# Shaping a minibinder against an Endozoicomonas stress tolerance protein

The starting design is a 67-residue minibinder whose second and third helices lie against strands and loops of its target, a NirD/YgiW/YdeI family stress tolerance protein from an unclassified Endozoicomonas. All structures and binding effects here are model predictions, not experimental findings.

Target sequence: MKGLIFSGLCFLSLPAFSENDLPLPSPPASAEAHDYKKQSIEQVIDSGDDDELVRLSGQIIKKLRCSIYLFRDKTGEIQIQIKNDDIPKKGLLFRSPTIIKGEVTKDPNKPIVVEADKILYVF

Starting binder: MFDHVRRTLSGNPSWDELFDLLEYLHDMAESVENHPGELGLSEEERKESIRQIYRYARITQEKIEAQ

Backbone model:
Amino acid sequence: MKGLIFSGLCFLSLPAFSENDLPLPSPPASAEAHDYKKQSIEQVIDSGDDDELVRLSGQIIKKLRCSIYLFRDKTGEIQIQIKNDDIPKKGLLFRSPTIIKGEVTKDPNKPIVVEADKILYVF
Amino acid sequence: MFDHVRRTLSGNPSWDELFDLLEYLHDMAESVENHPGELGLSEEERKESIRQIYRYARITQEKIEAQ
């Protein structure tokens, strides 16, 4: 970590590369970004594994109960758990396009839940 | 700063591409709001960048809803 000027300049020959056209996500993107697999809600329900890391694209419809929300995409609906500490400072935006990155929990006799690690949306 | 966004929106983006664009816009907004020195933007340029990010996010949102 010594000599890291993260906010400064990566003069390591990455000059015009960074602003105009980010061609691909940088490989040093967080390991979390690489670990989450894009899946539909239907795929999670039908063939997803317990403990699988998934990236869902859809919208939060409503709060069902403490920390549990209904999330919907074009293929279905699923419950997501969002801990209060994980709620963005602006709060949750209902019925707005949202990306959920989280872990699938499949327990017998319980609804399938995705435990959110990260919630992404633009205002 | 917005070339990737414009290129994606000017084509025929899929559902997945549109959500990838939302993630890109989210990351841009976080950089502009939370790391003000990284881009070397003046206060006015920062405000305009955020305004443009919101504008593109709304366009992207509308395209998602149209599918």

On binder helix 2, Phe19 rests on target Ser57, Gly58, Pro97, Thr98 and Ile99. Binder Asp20 forms salt bridges with target Lys38 and Arg55, and binder Glu23 with target Arg55 and Lys101. Helix 3 covers target Pro97 and the terminal Val122 and Phe123.

Each variant carries substitutions in the template, meaning the best binder so far.

## The target-facing side of helix 2

The first variant combines Phe19Gln, at the target's Ser57 and Pro97 patch, with His26Tyr, where histidine lies against target Leu120. Predicted affinity falls sharply relative to the starting design, which remains the template. No reliable binding arrangement emerges. Exchanging an aromatic ring for a polar amide could cost nonpolar packing, but the two substitutions cannot be judged separately.

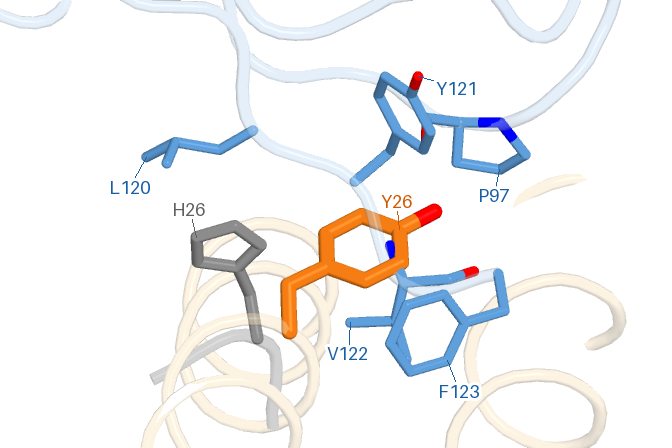
His26Tyr laid onto the earlier pose, with the old side chain gray, the new one orange, and target Pro97, Leu120, Tyr121, Val122 and Phe123 blue. These views use one predicted model apiece and draw its polar contacts as dashes; only those that persist from model to model count as bonds in the text.

Ala29Ile enlarges a residue that only grazes target Phe123, while Glu33Lys reverses a charge with no lasting partner. Once both are introduced, the design is predicted to bind about as tightly as before, so the template stays. Ile29 meets target Phe123 and the binder shifts, bringing its Trp15 against target Ser57 and Asp73 and its Gln67 into a hydrogen bond with target Lys74. Added contacts need not yield a net gain.

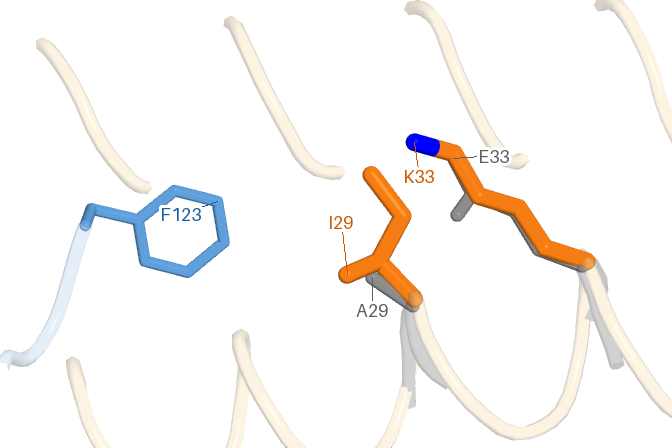
Ala29Ile and Glu33Lys with target Phe123, the old binder laid onto the new pose.

Glu23Lys replaces the acid that bridges target Arg55 and Lys101, and Glu38Thr alters a loop residue without steady contact. In this variant, interaction with the target is expected to be disfavoured, and neither substitution is kept. The binder cannot be placed with confidence. Repulsion between the new lysine and the target's basic pair is a likely cause, although the loop substitution may contribute.

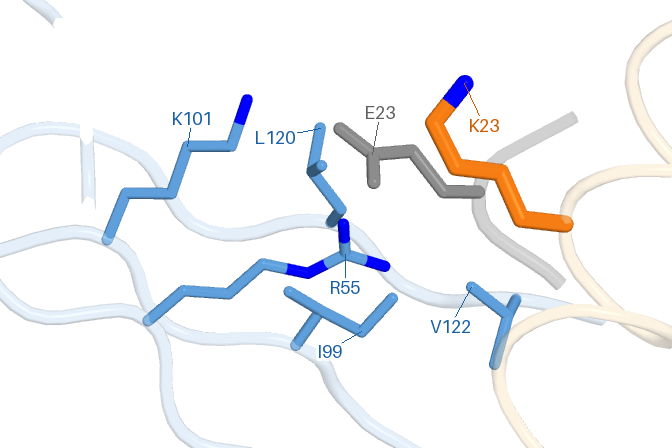
Glu23Lys with target Arg55, Ile99, Lys101, Leu120 and Val122.

## Around target Pro97

Gln61Lys changes a helix 3 residue that leans on target Pro97. The mutant is predicted to bind more avidly than the template and takes its place. Lys61 preserves the proline contact and adds a hydrogen bond to the backbone of target Val122. Lysine probably suits the site because its methylenes can lie along the proline while its amino group reaches a backbone carbonyl.

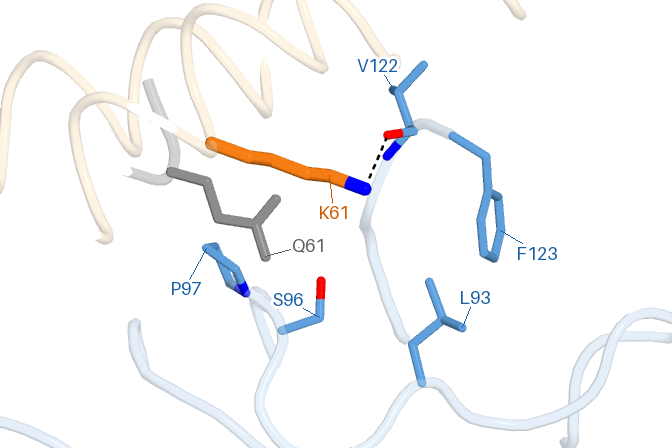
Gln61Lys with target Leu93, Ser96, Pro97, Val122 and Phe123.

Phe19Met replaces the ring covering target Ser57, Gly58 and Pro97 through Ile99 with a flexible chain. Modelled affinity decreases greatly against the template. Methionine reaches most of the same patch but loses target Gly58. Hydrophobicity alone seems insufficient here, and the breadth and rigidity of the ring probably matter.

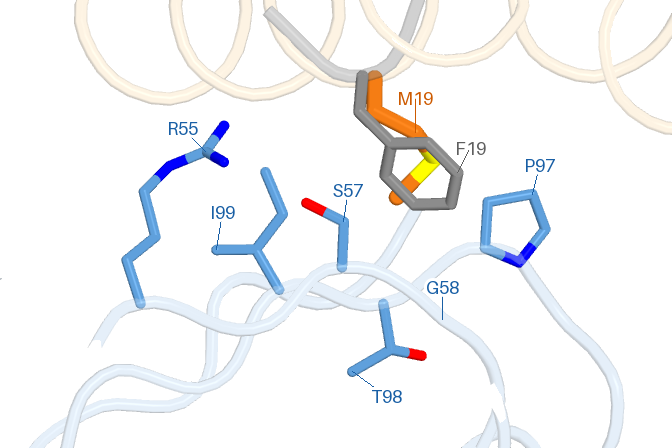
Phe19Met with target Arg55, Ser57, Gly58 and Pro97 through Ile99.

Phe19Ala trims the ring on that same patch to a methyl group. With this substitution, the design becomes a far weaker binder in the prediction, so phenylalanine stays. No dependable pose is found, presumably because alanine leaves much of the patch uncovered.

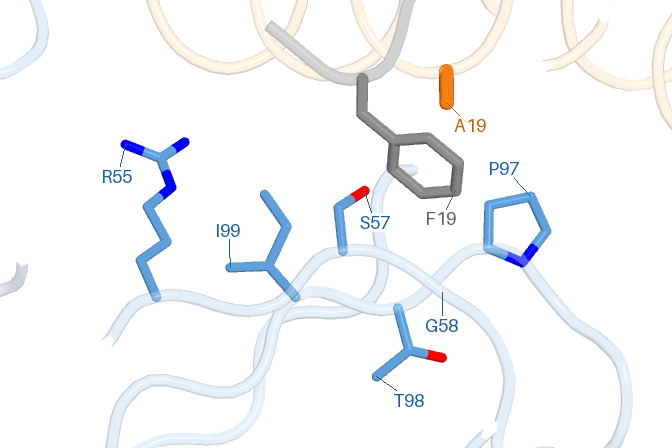
Phe19Ala with target Arg55, Ser57, Gly58 and Pro97 through Ile99.

Asp27Lys changes a residue with no regular partner, and Lys61Glu replaces the lysine touching target Pro97 and the Val122 backbone. Binding is predicted to be disfavoured, and the pair is set aside. Binder Lys27 meets target Pro25, and binder Trp15 bonds to the target Ser57 backbone. Glu61 still touches target Pro97, though binder Glu65 no longer does. Glutamate cannot donate lysine's hydrogen bond, whose loss may explain part of the decline.

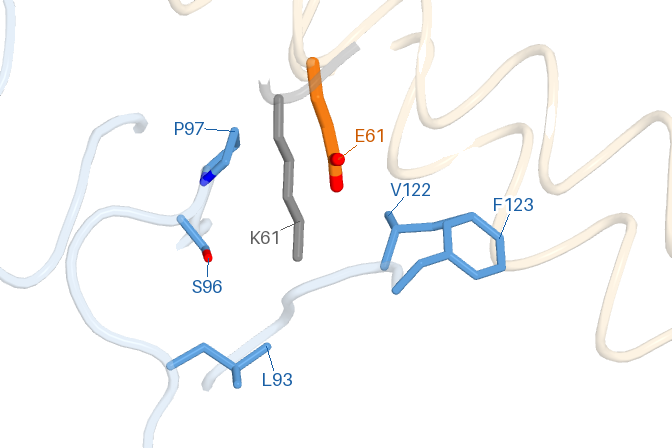
Lys61Glu with target Leu93, Ser96, Pro97, Val122 and Phe123.

Phe19Leu, at the target's Pro97 patch, comes with Ala57Gly, which removes a methyl group resting on target Val122. This mutant is expected to bind far less avidly than the template and is dropped. Its placement is uncertain. Leucine lacks the flat aromatic face and glycine tends to loosen helices, so either could be responsible.

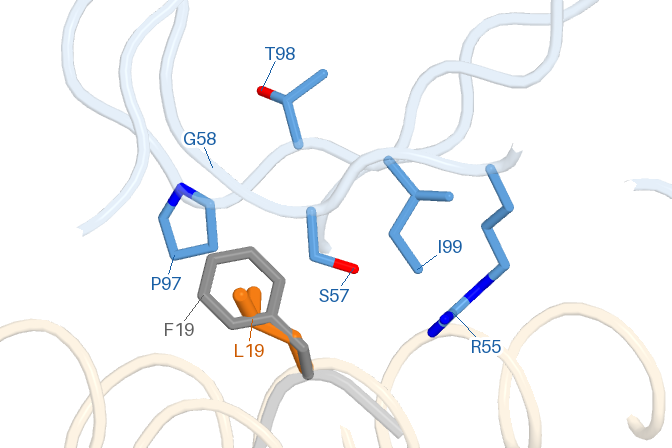
Phe19Leu with target Arg55, Ser57, Gly58 and Pro97 through Ile99.

## Helix 2 and its neighbouring segments

Leu25Arg puts a charge at a position without steady target contact, while Leu39Met alters a binder loop residue that touches target Leu24. Computed affinity decreases, leaving the template unchanged. In a shifted pose, Arg25 hydrogen-bonds to the target Tyr121 backbone, and binder Glu23 and Asp27 meet target Ile99 and Pro27, respectively. However, Met39 loses the loop contact and binder Glu65 leaves target Pro97. These losses, or disturbed packing within the binder, may outweigh the gains.

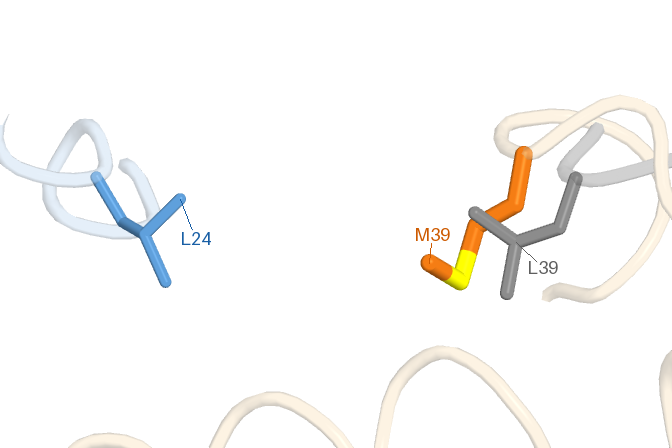
Leu39Met with target Leu24.

Phe19Tyr adds a hydroxyl to the ring on the target's Pro97 patch, and Asp20Leu removes the acid paired with target Lys38 and Arg55. Once both are present, the design is modelled as a much weaker binder, and neither is retained. There is no trustworthy pose to inspect. Burying a hydroxyl and giving up salt bridges are both plausible costs.

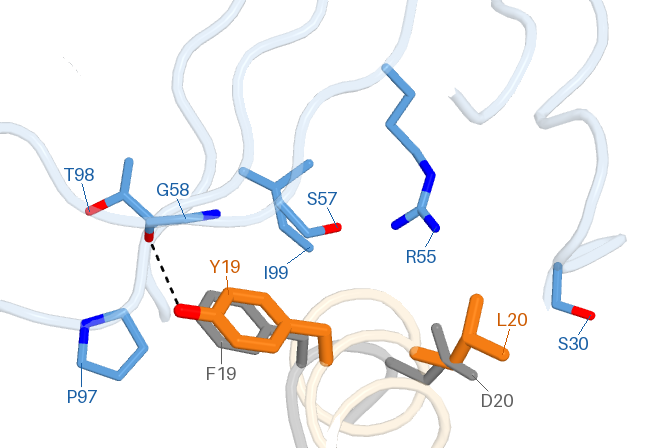
Phe19Tyr and Asp20Leu with target Ser30, Arg55, Ser57, Gly58 and Pro97 through Ile99.

Glu33Arg reverses a charge that has no stable target partner, and Tyr54His shrinks a ring lying on target Val122 and Phe123. Interaction is predicted to be favoured, and this variant becomes the template. Arg33 remains unengaged, while His54 touches only target Phe123. The contacts do not explain the gain or show which substitution supplies it.

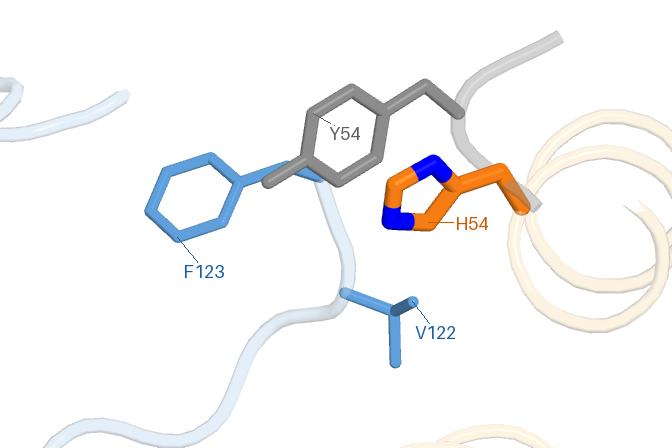
Tyr54His with target Val122 and Phe123.

Arg6His lies in helix 1, where the arginine makes no persistent contact with the target. The mutant is expected to bind much as the template does and is not adopted. Histidine finds no partner either, consistent with a position outside the interface, although binder Glu23 loses its contact with target Leu120.

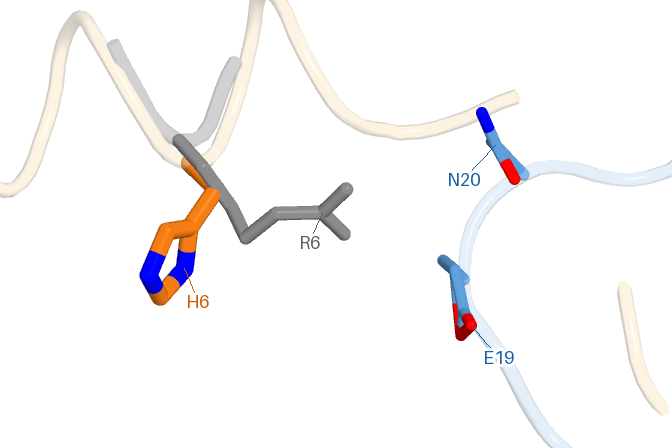
Arg6His with target Glu19 and Asn20.

## The target's loop lysines

Trp15Leu shrinks the side chain resting on target Lys74, and Arg33Glu restores the original acid at a position still lacking a partner. Predicted affinity increases, and both substitutions enter the template. Leu15 keeps the contact with target Lys74 as the binder resettles, pairing its Asp16 with target Lys38 and bringing its Leu22 onto target Pro97. The smaller side chain may permit this seating, but the restored negative charge could also help on a basic surface.

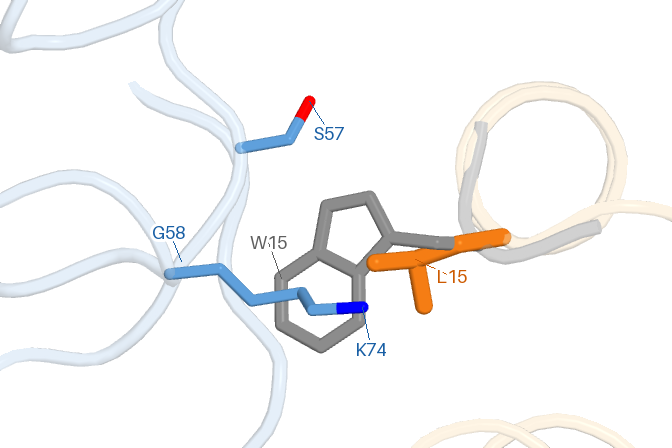
Trp15Leu with target Ser57, Gly58 and Lys74.

Ala29Glu replaces an alanine that has no steady target contact in this template. With it, the design becomes a tighter binder in the model and is carried forward. Glu29 forms a salt bridge with target Lys90, and the pose adjusts so that binder Leu22 also meets target Val122. Charge pairing is the likely benefit, which fits the lack of gain from the earlier variant with isoleucine here.

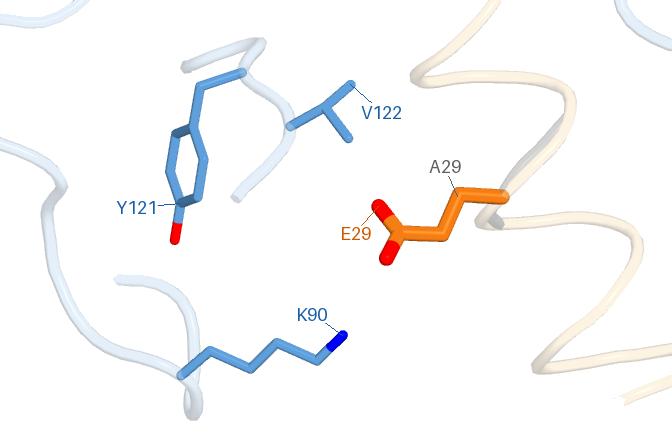
Ala29Glu with target Lys90, Tyr121 and Val122, the old binder laid onto the new pose.

## Over target Ile99 and Leu120

Glu23Tyr replaces the acid that pairs with target Arg55 and Lys101 and touches target Leu120, while Glu45Arg alters a helix 3 residue without lasting contact. Interaction is predicted to be strongly disfavoured, so the template stands. Tyr23 lies against target Arg55, Ile99 and Leu120 but cannot form salt bridges. The binder moves and pairs its Glu30 with target Lys118, while its Leu22, His26 and Glu29 lose their respective links to target Pro97, Tyr121 and Lys90. Together with the Glu23Lys variant, this suggests that position 23 needs its negative charge, though neither variant isolates it.

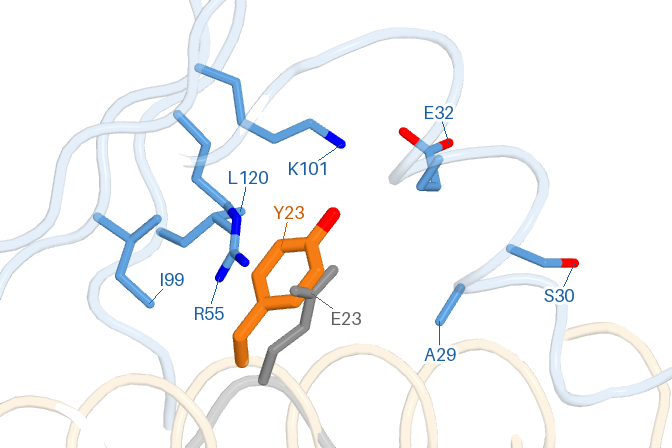
Glu23Tyr with target residues including Arg55, Ile99, Lys101 and Leu120.

Leu22Met lengthens a side chain seated on target Pro97 and Val122. The mutant is expected to bind less avidly than the template, and leucine is retained. Met22 keeps those contacts and extends to target Thr98 and Ile99, while a shift brings binder Lys61 against target Val122. The longer contact list does not account for the decline; perhaps branched leucine fits with less loss of flexibility.

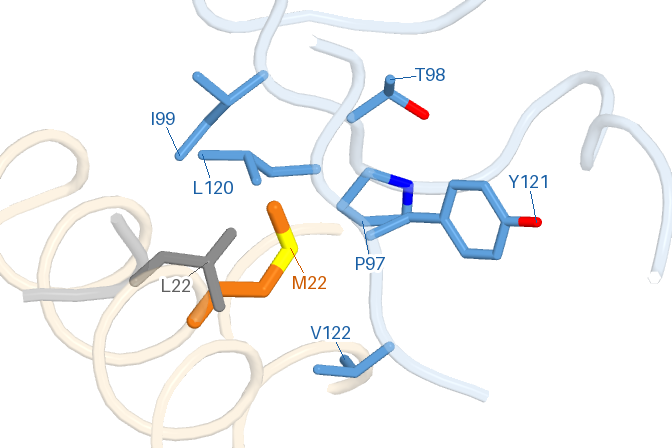
Leu22Met with target Pro97 through Ile99 and Leu120 through Val122.

## The assembled interface

The best design overall carries Trp15Leu, Ala29Glu, Tyr54His and Gln61Lys, with position 33 back at glutamate. It is predicted to bind far better than the starting design, and its interface is modelled with confidence.

Final binder: MFDHVRRTLSGNPSLDELFDLLEYLHDMEESVENHPGELGLSEEERKESIRQIHRYARITKEKIEAQ

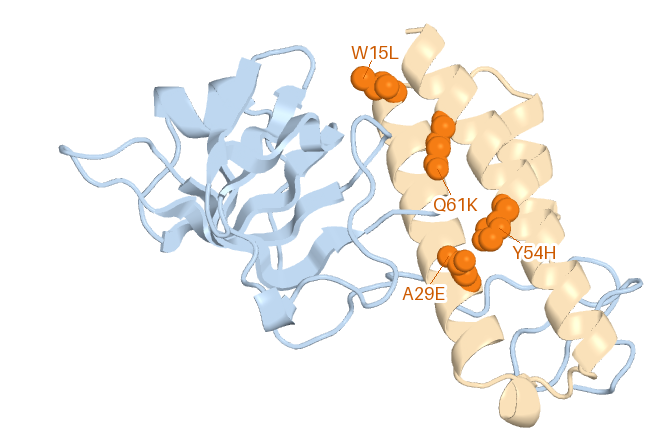
The whole final complex, with the target pale blue, the binder pale orange and the side chains that differ from the start as orange spheres.

Above all, the predictions favour phenylalanine at binder position 19, spread over target Ser57, Gly58, Pro97 and Ile99. Every variant that replaces it fares far worse, including those with methionine or alanine as the only substitution.

Around this ring, they favour acids along helix 2 facing the target's basic residues. Binder Asp16 pairs with target Lys38, Asp20 with target Lys38 and Arg55, Glu23 with target Arg55 and Lys101, and Glu29 and Glu33 with target Lys90. Of these acids, only Glu29 is tested on its own.

Near target Pro97 and Val122, the preferred binder residues are leucine at 22 for nonpolar packing and lysine at 61, which both packs and donates a hydrogen bond to the backbone. Binder Leu15 and His54 belong to improved variants, although their separate contributions are unknown.

The predictions argue against replacing the binder's Phe19 or lengthening its Leu22 to methionine and, less directly, against removing the acids at 20 and 23 or placing one at 61. What they favour on this target is matching shape and charge, which extra contacts alone do not provide.